# Fitting a nanobody to the strands and loops of a glyoxalase

A surface that mixes hydrophobic side chains, charged groups and exposed backbone poses a chemical problem: a binder must cover the oily parts while supplying partners for the polar groups it shields from water. A site on a glyoxalase from Pseudomonadota presented this problem to a nanobody of 113 residues. Every structure and binding outcome described here was computed, and none was measured.

Target sequence: MEQNIRHAANWFEIPVQDLPRAQRFYETLLGHPLRLEQLGAYSLAVFPSDAAGAGGCLLHGGETPAPSTQGTLVYLNAMPSLDTVVARVEAAGGKVSMPRVDLPGDLGCFAHVLDTEGNRIGLHALA

Starting nanobody: QVQLQESGGGLVQAGGSLRLSCAASGNPSSRIVMGWYRQAPGKEREFVAAILGGGITAYADSVKGRFTISRDNAKNTVYLQMNSLKPEDTAVYYCASRVGQYWGQGTQVTVSS

Backbone model:
């Protein structure tokens, strides 16, 4: 009787006030496009992911929560290199709020940034 | 590896009701955000309804108040309850996950006057 918990998260949503501005930030930061969608009163920019990974989006409209530094901290995938992504943060319009921290062993490294909307987000990579 | 299979379509008279089902399989993360779209002959595919994270539901204006999206206790099936059907609702209805990243093959709904 084996329990197989493959992921701690299945979906995430980052609230944004200005979806085009936020989309430009995350696309510049991560180096890949997000897919725009309109679902009634909600506008989304969807992060790329395969079926095995968690998916997520930027979310605007309807009863979307306000952006905040006080919410859940999601760690976005900064592979292959944390330093490369962090170097783009300020040019993309964000701010580095905690620079690179190395984790022990082979666990990689992380940083925290503020996006253009006022959210605090994490970045993680193995190198 | 995500599989979506619609059922429940058919012919119904105007004013009637139908309930569509979407059986979903594959990674649970690919099935959290589920929705319905439709495509009428000669028209582009359009959004109908979705369940987003946290259970928020969204509807196109043209169906608000008449259609209800829901998810059953098994969490493997999403429903579209369609009430007060109109001939304009005639379309192929598609189930989608991850905001249109994955699609079913569709089920025909025909509303006669």
């Amino acid at each position: 009787m084996e329990q197989n918990i493959r992921h701690a998260a299945n979906w995430f949503e980052i609230p944004v006030q200005d979806l085009p501005r936020a989309q430009r930030f995350y696309e510049t930061l991560l180096g890949h496009p997000l897919r725009l969608e309109q679902l009634g009163a909600y506008s989304l920019a969807v992060f790329p992911s395969d079926a095995a990974g968690a998916g997520g989006c930027l979310l605007h409209g309807g009863e979307t929560p306000a952006p905040s530094t006080q919410g859940t901290l999601v760690y976005l995938n900064a592979m292959p290199s944390l330093d490369t992504v962090v170097a783009r943060v300020e040019a993309a319009g964000g701010k580095v709020s905690m620079p690179r921290v190395d984790l022990p062993g082979d666990l990689g490294c992380f940083a925290h940034v503020l996006d253009t909307e006022g959210n605090r987000i994490g970045l993680h990579a193995l190198a | 590896q995500v599989q979506l299979q619609e059922s429940g379509g058919g012919l119904v008279q105007a004013g009637g009701s139908l309930r569509l089902s979407c059986a979903a399989s594959g990674n649970p993360s690919s099935r959290i955000v589920m929705g319905w779209y439709r495509q009428a002959p000669g028209k582009e595919r359009e959004f109908v309804a979705a369940i987003l994270g946290g259970g928020i539901t969204a509807y196109a204006d043209s169906v608000k108040g008449r259609f209800t999206i829901s998810r059953d206790n098994a969490k493997n099936t999403v429903y579209l309850q369609m009430n007060s059907l109109k001939p304009e609702d005639t379309a192929v209805y598609y189930c989608a996950s991850r905001v249109g990243q994955y699609w079913g093959q569709g089920t025909q709904v025909t509303v006669s006057s």

Numbering runs sequentially along each chain rather than by an antibody scheme, and residues belong to the binder unless marked as the target's.

The target's strands carried hydrophobic W11, L39, Y42, L44 and V46 alongside acidic E13 and E37, while its loop from S49 to A54 offered backbone hydrogen bonds. Of the nanobody's three binding loops, CDR1 and CDR3 initially met that loop and target W11, and CDR2 lay against target Y42.

## CDR3 and the surroundings of target W11

Trial 1 introduced R98K + G100N, which was predicted to give the target a tighter partner. G100 had only grazed target R35, whereas N100 rested against target E37 and hydrogen-bonded to it, as suits an amide beside a carboxylate. K98 kept arginine's hydrogen bonds to target S49 and the backbone of target D50 and G53, but gave up contact with target W11 and R35. V99 also lost target L39. The new bond may have outweighed these losses, although neither replacement was tested alone. This variant became the incumbent, the best design so far and the basis for the next trial.

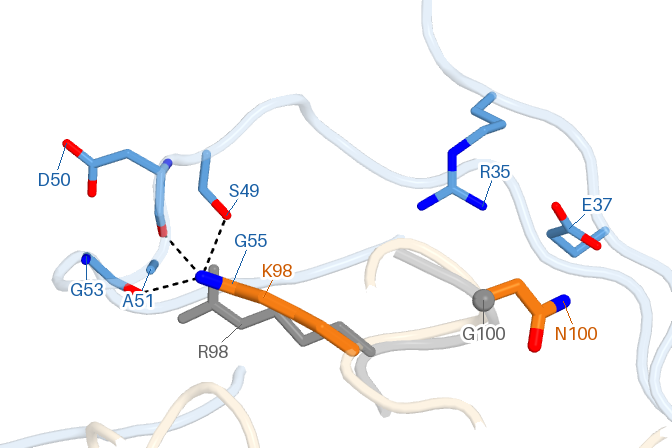
R98K + G100N near target E37, S49, D50 and G53, with old side chains in gray, new ones in orange and target residues in blue. Only one of the repeated predictions is pictured each time, with dashes for its possible hydrogen bonds; a bond that most other predictions lack is treated as absent in the text.

Trial 2 assessed I32M + V33I + V99H, and the modelled binder fell far short of the incumbent. All three original residues had touched target W11, with V99 also reaching target E37, L44 and V46. The variant could not be placed reliably. Larger side chains, including a polar histidine, may have fitted this mostly hydrophobic patch poorly.

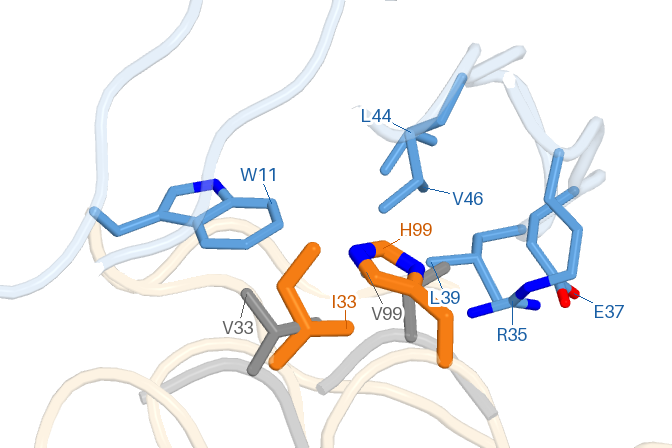
V33I + V99H near target W11, E37, L44 and V46.

In trial 3, I32R + K98L was expected to weaken binding greatly. No dependable pose emerged, but the earlier contacts suggested two liabilities. Arginine brought charge where isoleucine had lain against target N10 and W11, and leucine lacked lysine's amino group for bonding to the target loop.

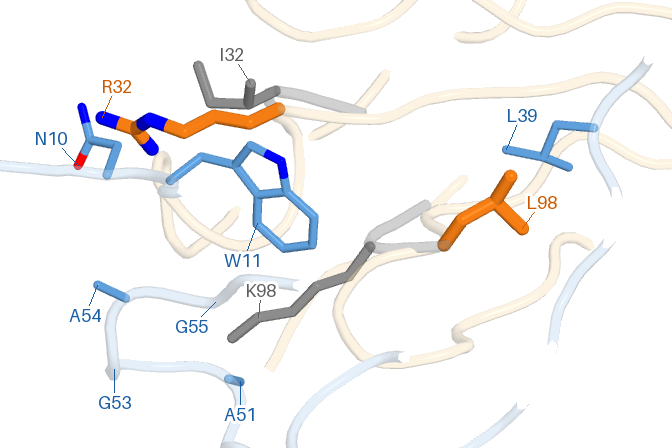
I32R + K98L laid onto the earlier design's pose, near target N10, W11 and G53.

## CDR1 and CDR2 across the site

For predicted binding, S29T + I32A + I56R in trial 4 was highly beneficial. S29 had touched target N10 and bonded to the backbone of target G53. T29 instead nestled against target H7, G53 and A54 and bonded to the backbone of target A51 and A52. The smaller A32 released target N10 but retained target W11. R56 preserved isoleucine's packing against target Y42, adding a hydrogen bond to it and a salt bridge with target E13. Arginine's long stem and charged tip suit such neighbours, although the credit could not be divided. All three replacements were carried forward.

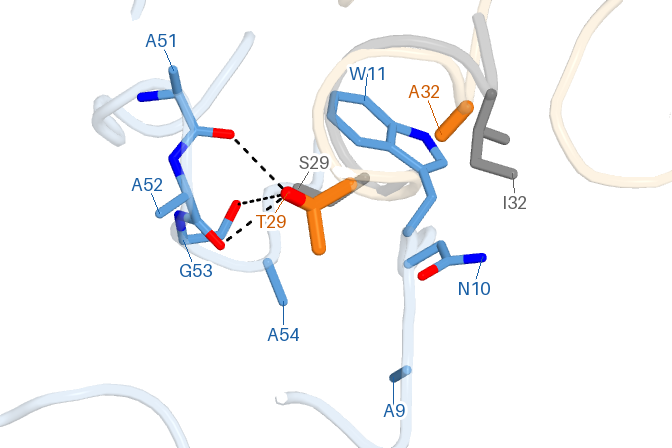
S29T + I32A near target N10, W11, A51 and A52.

The computed verdict on T29W, in trial 5, was reduced binding. Tryptophan kept threonine's contacts, added packing against target N10 and A52, and bonded to the backbone of target G53. The contacts therefore did not explain the decline, and T29 stayed.

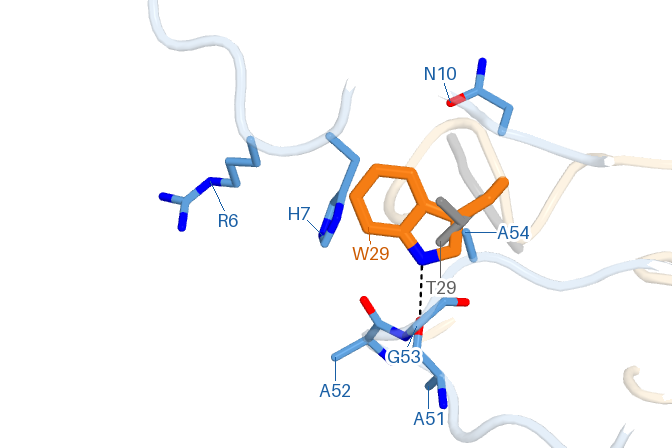
T29W near target H7, N10 and A51 to A54.

All told, the P28A + R56I + K98R variant of trial 6 was predicted to bind more weakly. A28 lost proline's marginal contact with target N10, and I56 touched target Y42 without arginine's hydrogen bond or salt bridge. R98 gained bonds to target R35 and A51 but lacked the contact with target W11 that K98 showed in this incumbent. Elsewhere, N27 met target A51, L52 left target Y42, and T29 and Y102 lost bonds to the target loop. Removing the salt bridge was one plausible cause among several.

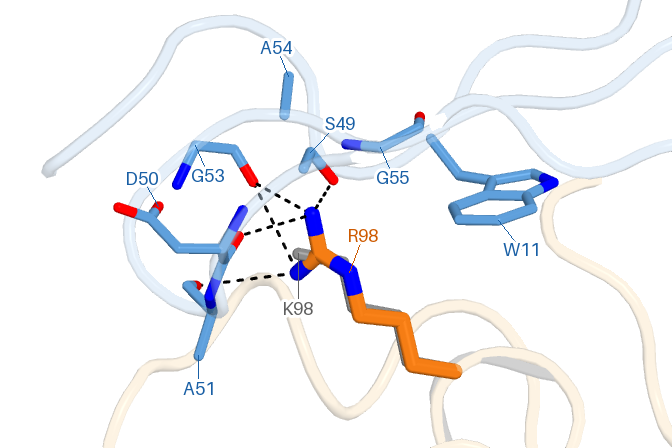
K98R near target W11, S49, D50 and A51.

## The flanks of CDR2 and CDR3

Engineering in Y59R + N100L + Y102T for trial 7 produced a looser predicted partner. Leucine could not reproduce the hydrogen bond from N100 to target E37, and T102 lost tyrosine's packing and hydrogen bond at target A51. R59 made no stable contact, though Y59 had only brushed target G40. CDR1 also rearranged: it gained contacts with target N10 and, through N27, target A51, while T29 lost its hold on target H7, A51 and A52.

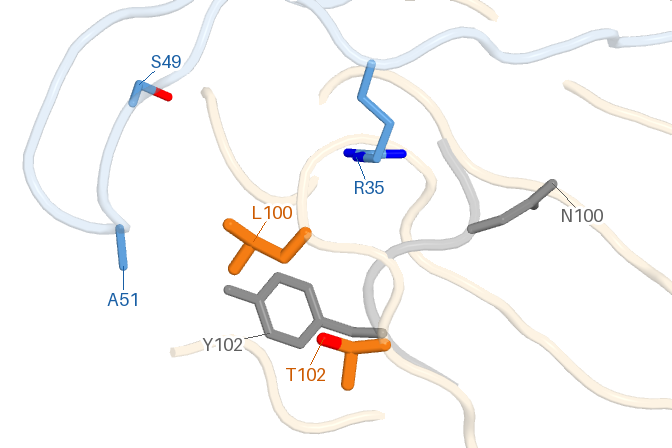
N100L + Y102T near target R35, S49 and A51, with the old binder laid onto the new pose.

Trial 8 assessed A58G + Y59F + N100M, which greatly underperformed the incumbent in the model. With no trustworthy pose, the reasons could only be inferred. Glycine removed the methyl group that had touched target Y42, and methionine offered no side-chain donor to target E37.

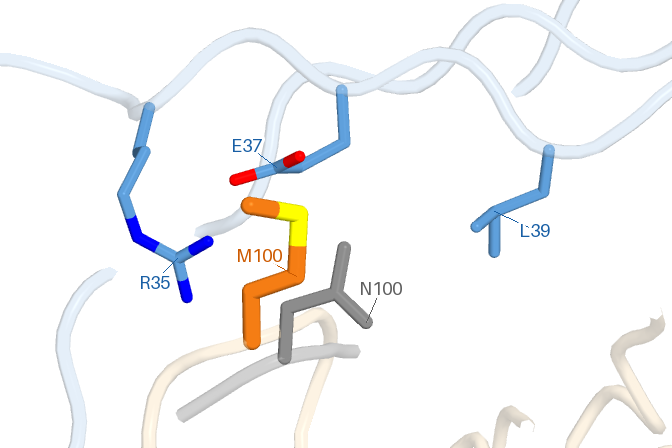
N100M near target R35, E37 and L39.

## CDR1 and the surroundings of target Y42

In trial 9, G26L + T29Y + L52M was expected to weaken binding. Position 26 still made no lasting contact. M52 reached target L44 as well as Y42, and N27 gained a bond to target A51. Y29 spread onto target A9 and N10 and bonded to the backbone of target H7, but lost threonine's bonds to target A51 and A52. Together with T29W, this suggested that large rings suited position 29 poorly, whether or not those bonds survived.

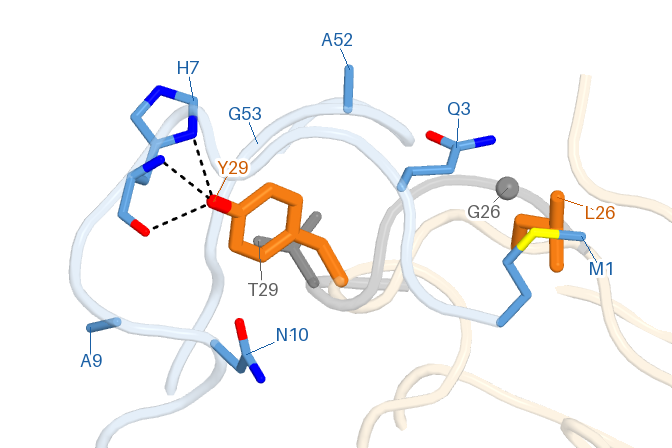
G26L + T29Y near target H7, A9, N10 and G53.

As far as modelled binding went, L52W in trial 10 was beneficial. Leucine had leaned on target Y42 alone. Tryptophan kept that contact, extended to target L39 and hydrogen-bonded to target E13. Its indole combines a broad hydrophobic face with an NH donor, which probably suited this junction of oily and acidic groups. W52 joined the incumbent.

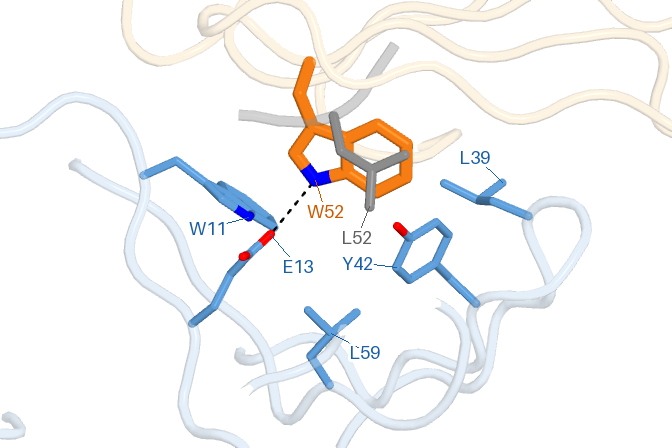
L52W near target E13, L39 and Y42.

For R56F + Y59R + N100F, trial 11 returned a computed verdict of sharply reduced binding. The variant's placement was uncertain, but phenylalanine could supply neither the salt bridge from R56 to target E13 nor the hydrogen bond from N100 to target E37.

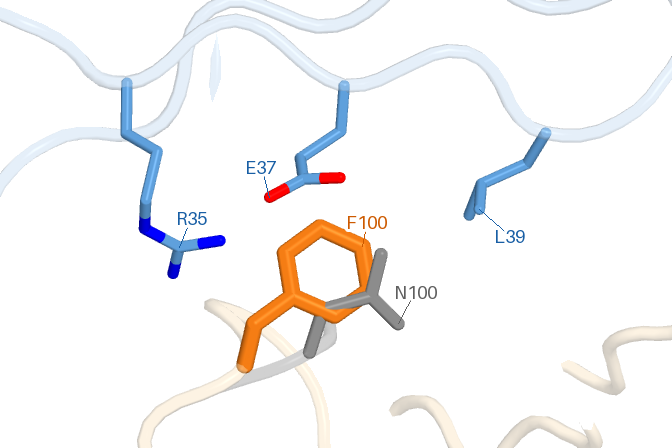
N100F laid onto the earlier design's pose, near target R35, E37 and L39.

Overall, the Y59K variant of trial 12 was predicted to bind about as well as the incumbent. Lysine, like tyrosine, merely skimmed target G40. This tolerance hinted that the earlier losses involving position 59 arose from the accompanying replacements. Y59 was retained.

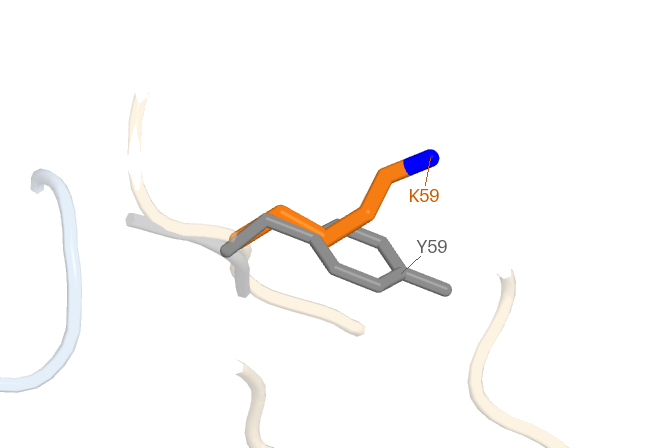
Y59K, with no target residue close enough to be drawn.

## The target loop and neighbouring strands

With T29P + V33A built in for trial 13, the nanobody was predicted to be a much looser partner. No reliable arrangement was found. Proline lacks threonine's hydroxyl and backbone NH and may have distorted CDR1 beside the target loop, while alanine offered target W11 less surface than valine had.

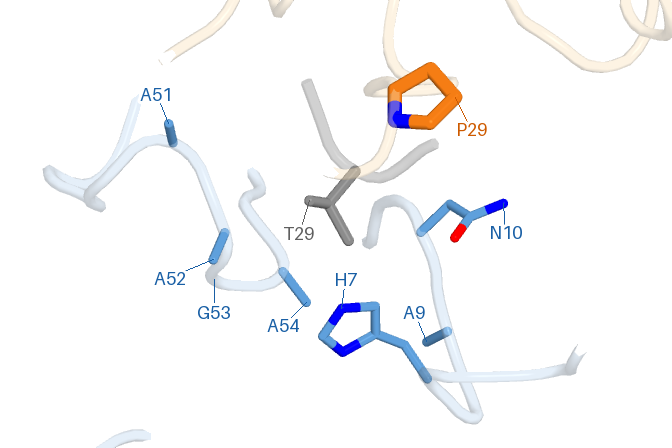
T29P laid onto the earlier design's pose, near target H7, N10 and A51 to A54.

Trial 14 assessed N100W + Y102T, and the modelled binder trailed the incumbent by a wide margin. W100 kept a hydrogen bond to target E37 and added packing against target L39, and A32 gained target N10. However, T102 lost target A51, and T29 lost its bonds to target A51 and A52 and its packing against target G53. A similar loosening had accompanied Y102T in trial 7, suggesting that tyrosine helped secure this loop, although position 100 changed both times.

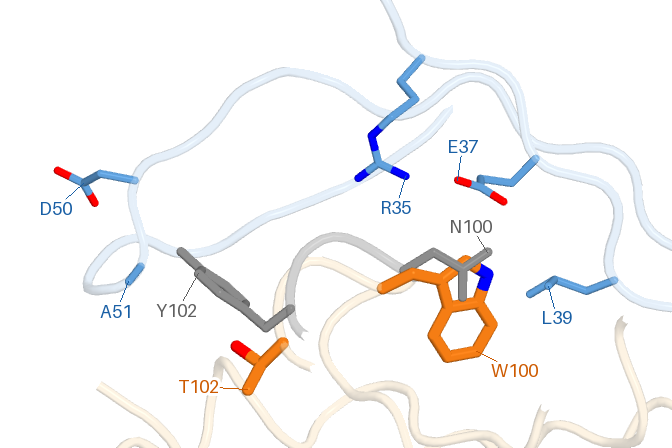
N100W + Y102T near target E37, L39 and A51.

In trial 15, R56G + V99I + Y102N was expected to weaken binding severely. The replacements removed the charge paired with target E13, enlarged the valine seated among target W11, L44 and V46, and took away the ring beside target A51. Without a credible pose, none could be singled out.

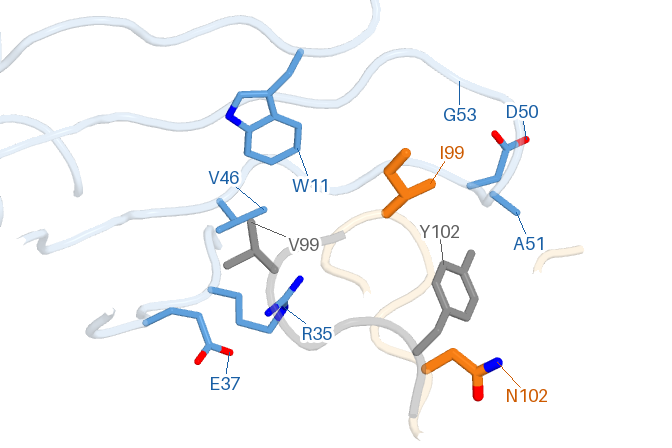
V99I + Y102N laid onto the earlier design's pose, near target W11, V46 and A51.

For predicted binding, W52H + A58I in trial 16 was strongly detrimental. The geometry again remained unresolved. Histidine may have covered target L39 and Y42 less fully than tryptophan, and branched isoleucine may have crowded target Y42 where alanine had fitted.

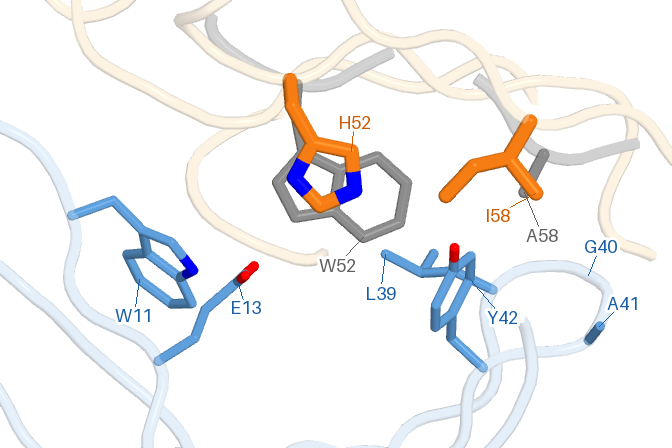
W52H + A58I near target E13, L39 and Y42.

## The interface as a whole

The best design was the incumbent from trial 10, carrying S29T + I32A + L52W + I56R + R98K + G100N. It was predicted to bind far better than the starting nanobody, and its interface was modelled with confidence.

Final sequence: QVQLQESGGGLVQAGGSLRLSCAASGNPTSRAVMGWYRQAPGKEREFVAAIWGGGRTAYADSVKGRFTISRDNAKNTVYLQMNSLKPEDTAVYYCASKVNQYWGQGTQVTVSS

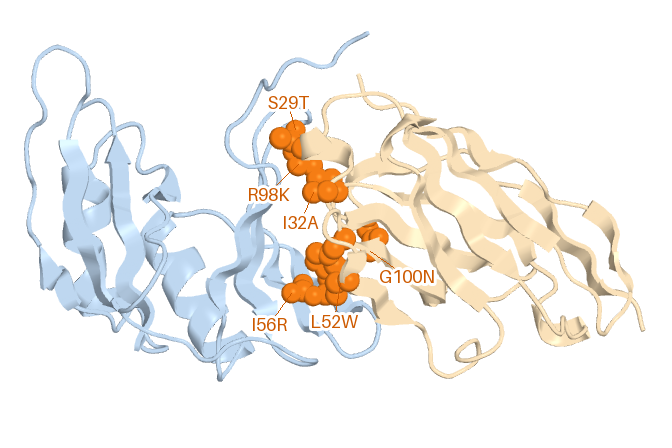
The final complex, with the target in pale blue, the binder in pale orange and side chains that differ from the start as orange spheres.

The predictions favored hydrophobic packing combined with polar partners for the target's acids. Around target E13 and Y42, that meant an aromatic donor, W52, and a long cation, R56. At target E37 it meant the compact amide of N100. Small nonpolar A32, V33 and V99 covered target W11, while A58 met target Y42 and framework F47 met target L39. The target loop was held by T29, K98, Q101 and Y102, largely through hydrogen bonds to its backbone. Of the retained replacements, only L52W was tested alone.

The predictions disfavored large rings at position 29, even when they added contacts. On the less direct evidence of combined replacements, they also argued against extra bulk at 58 or 99, loss of the charge at 56, hydrophobic side chains at 98 or 100, and small substitutes for Y102.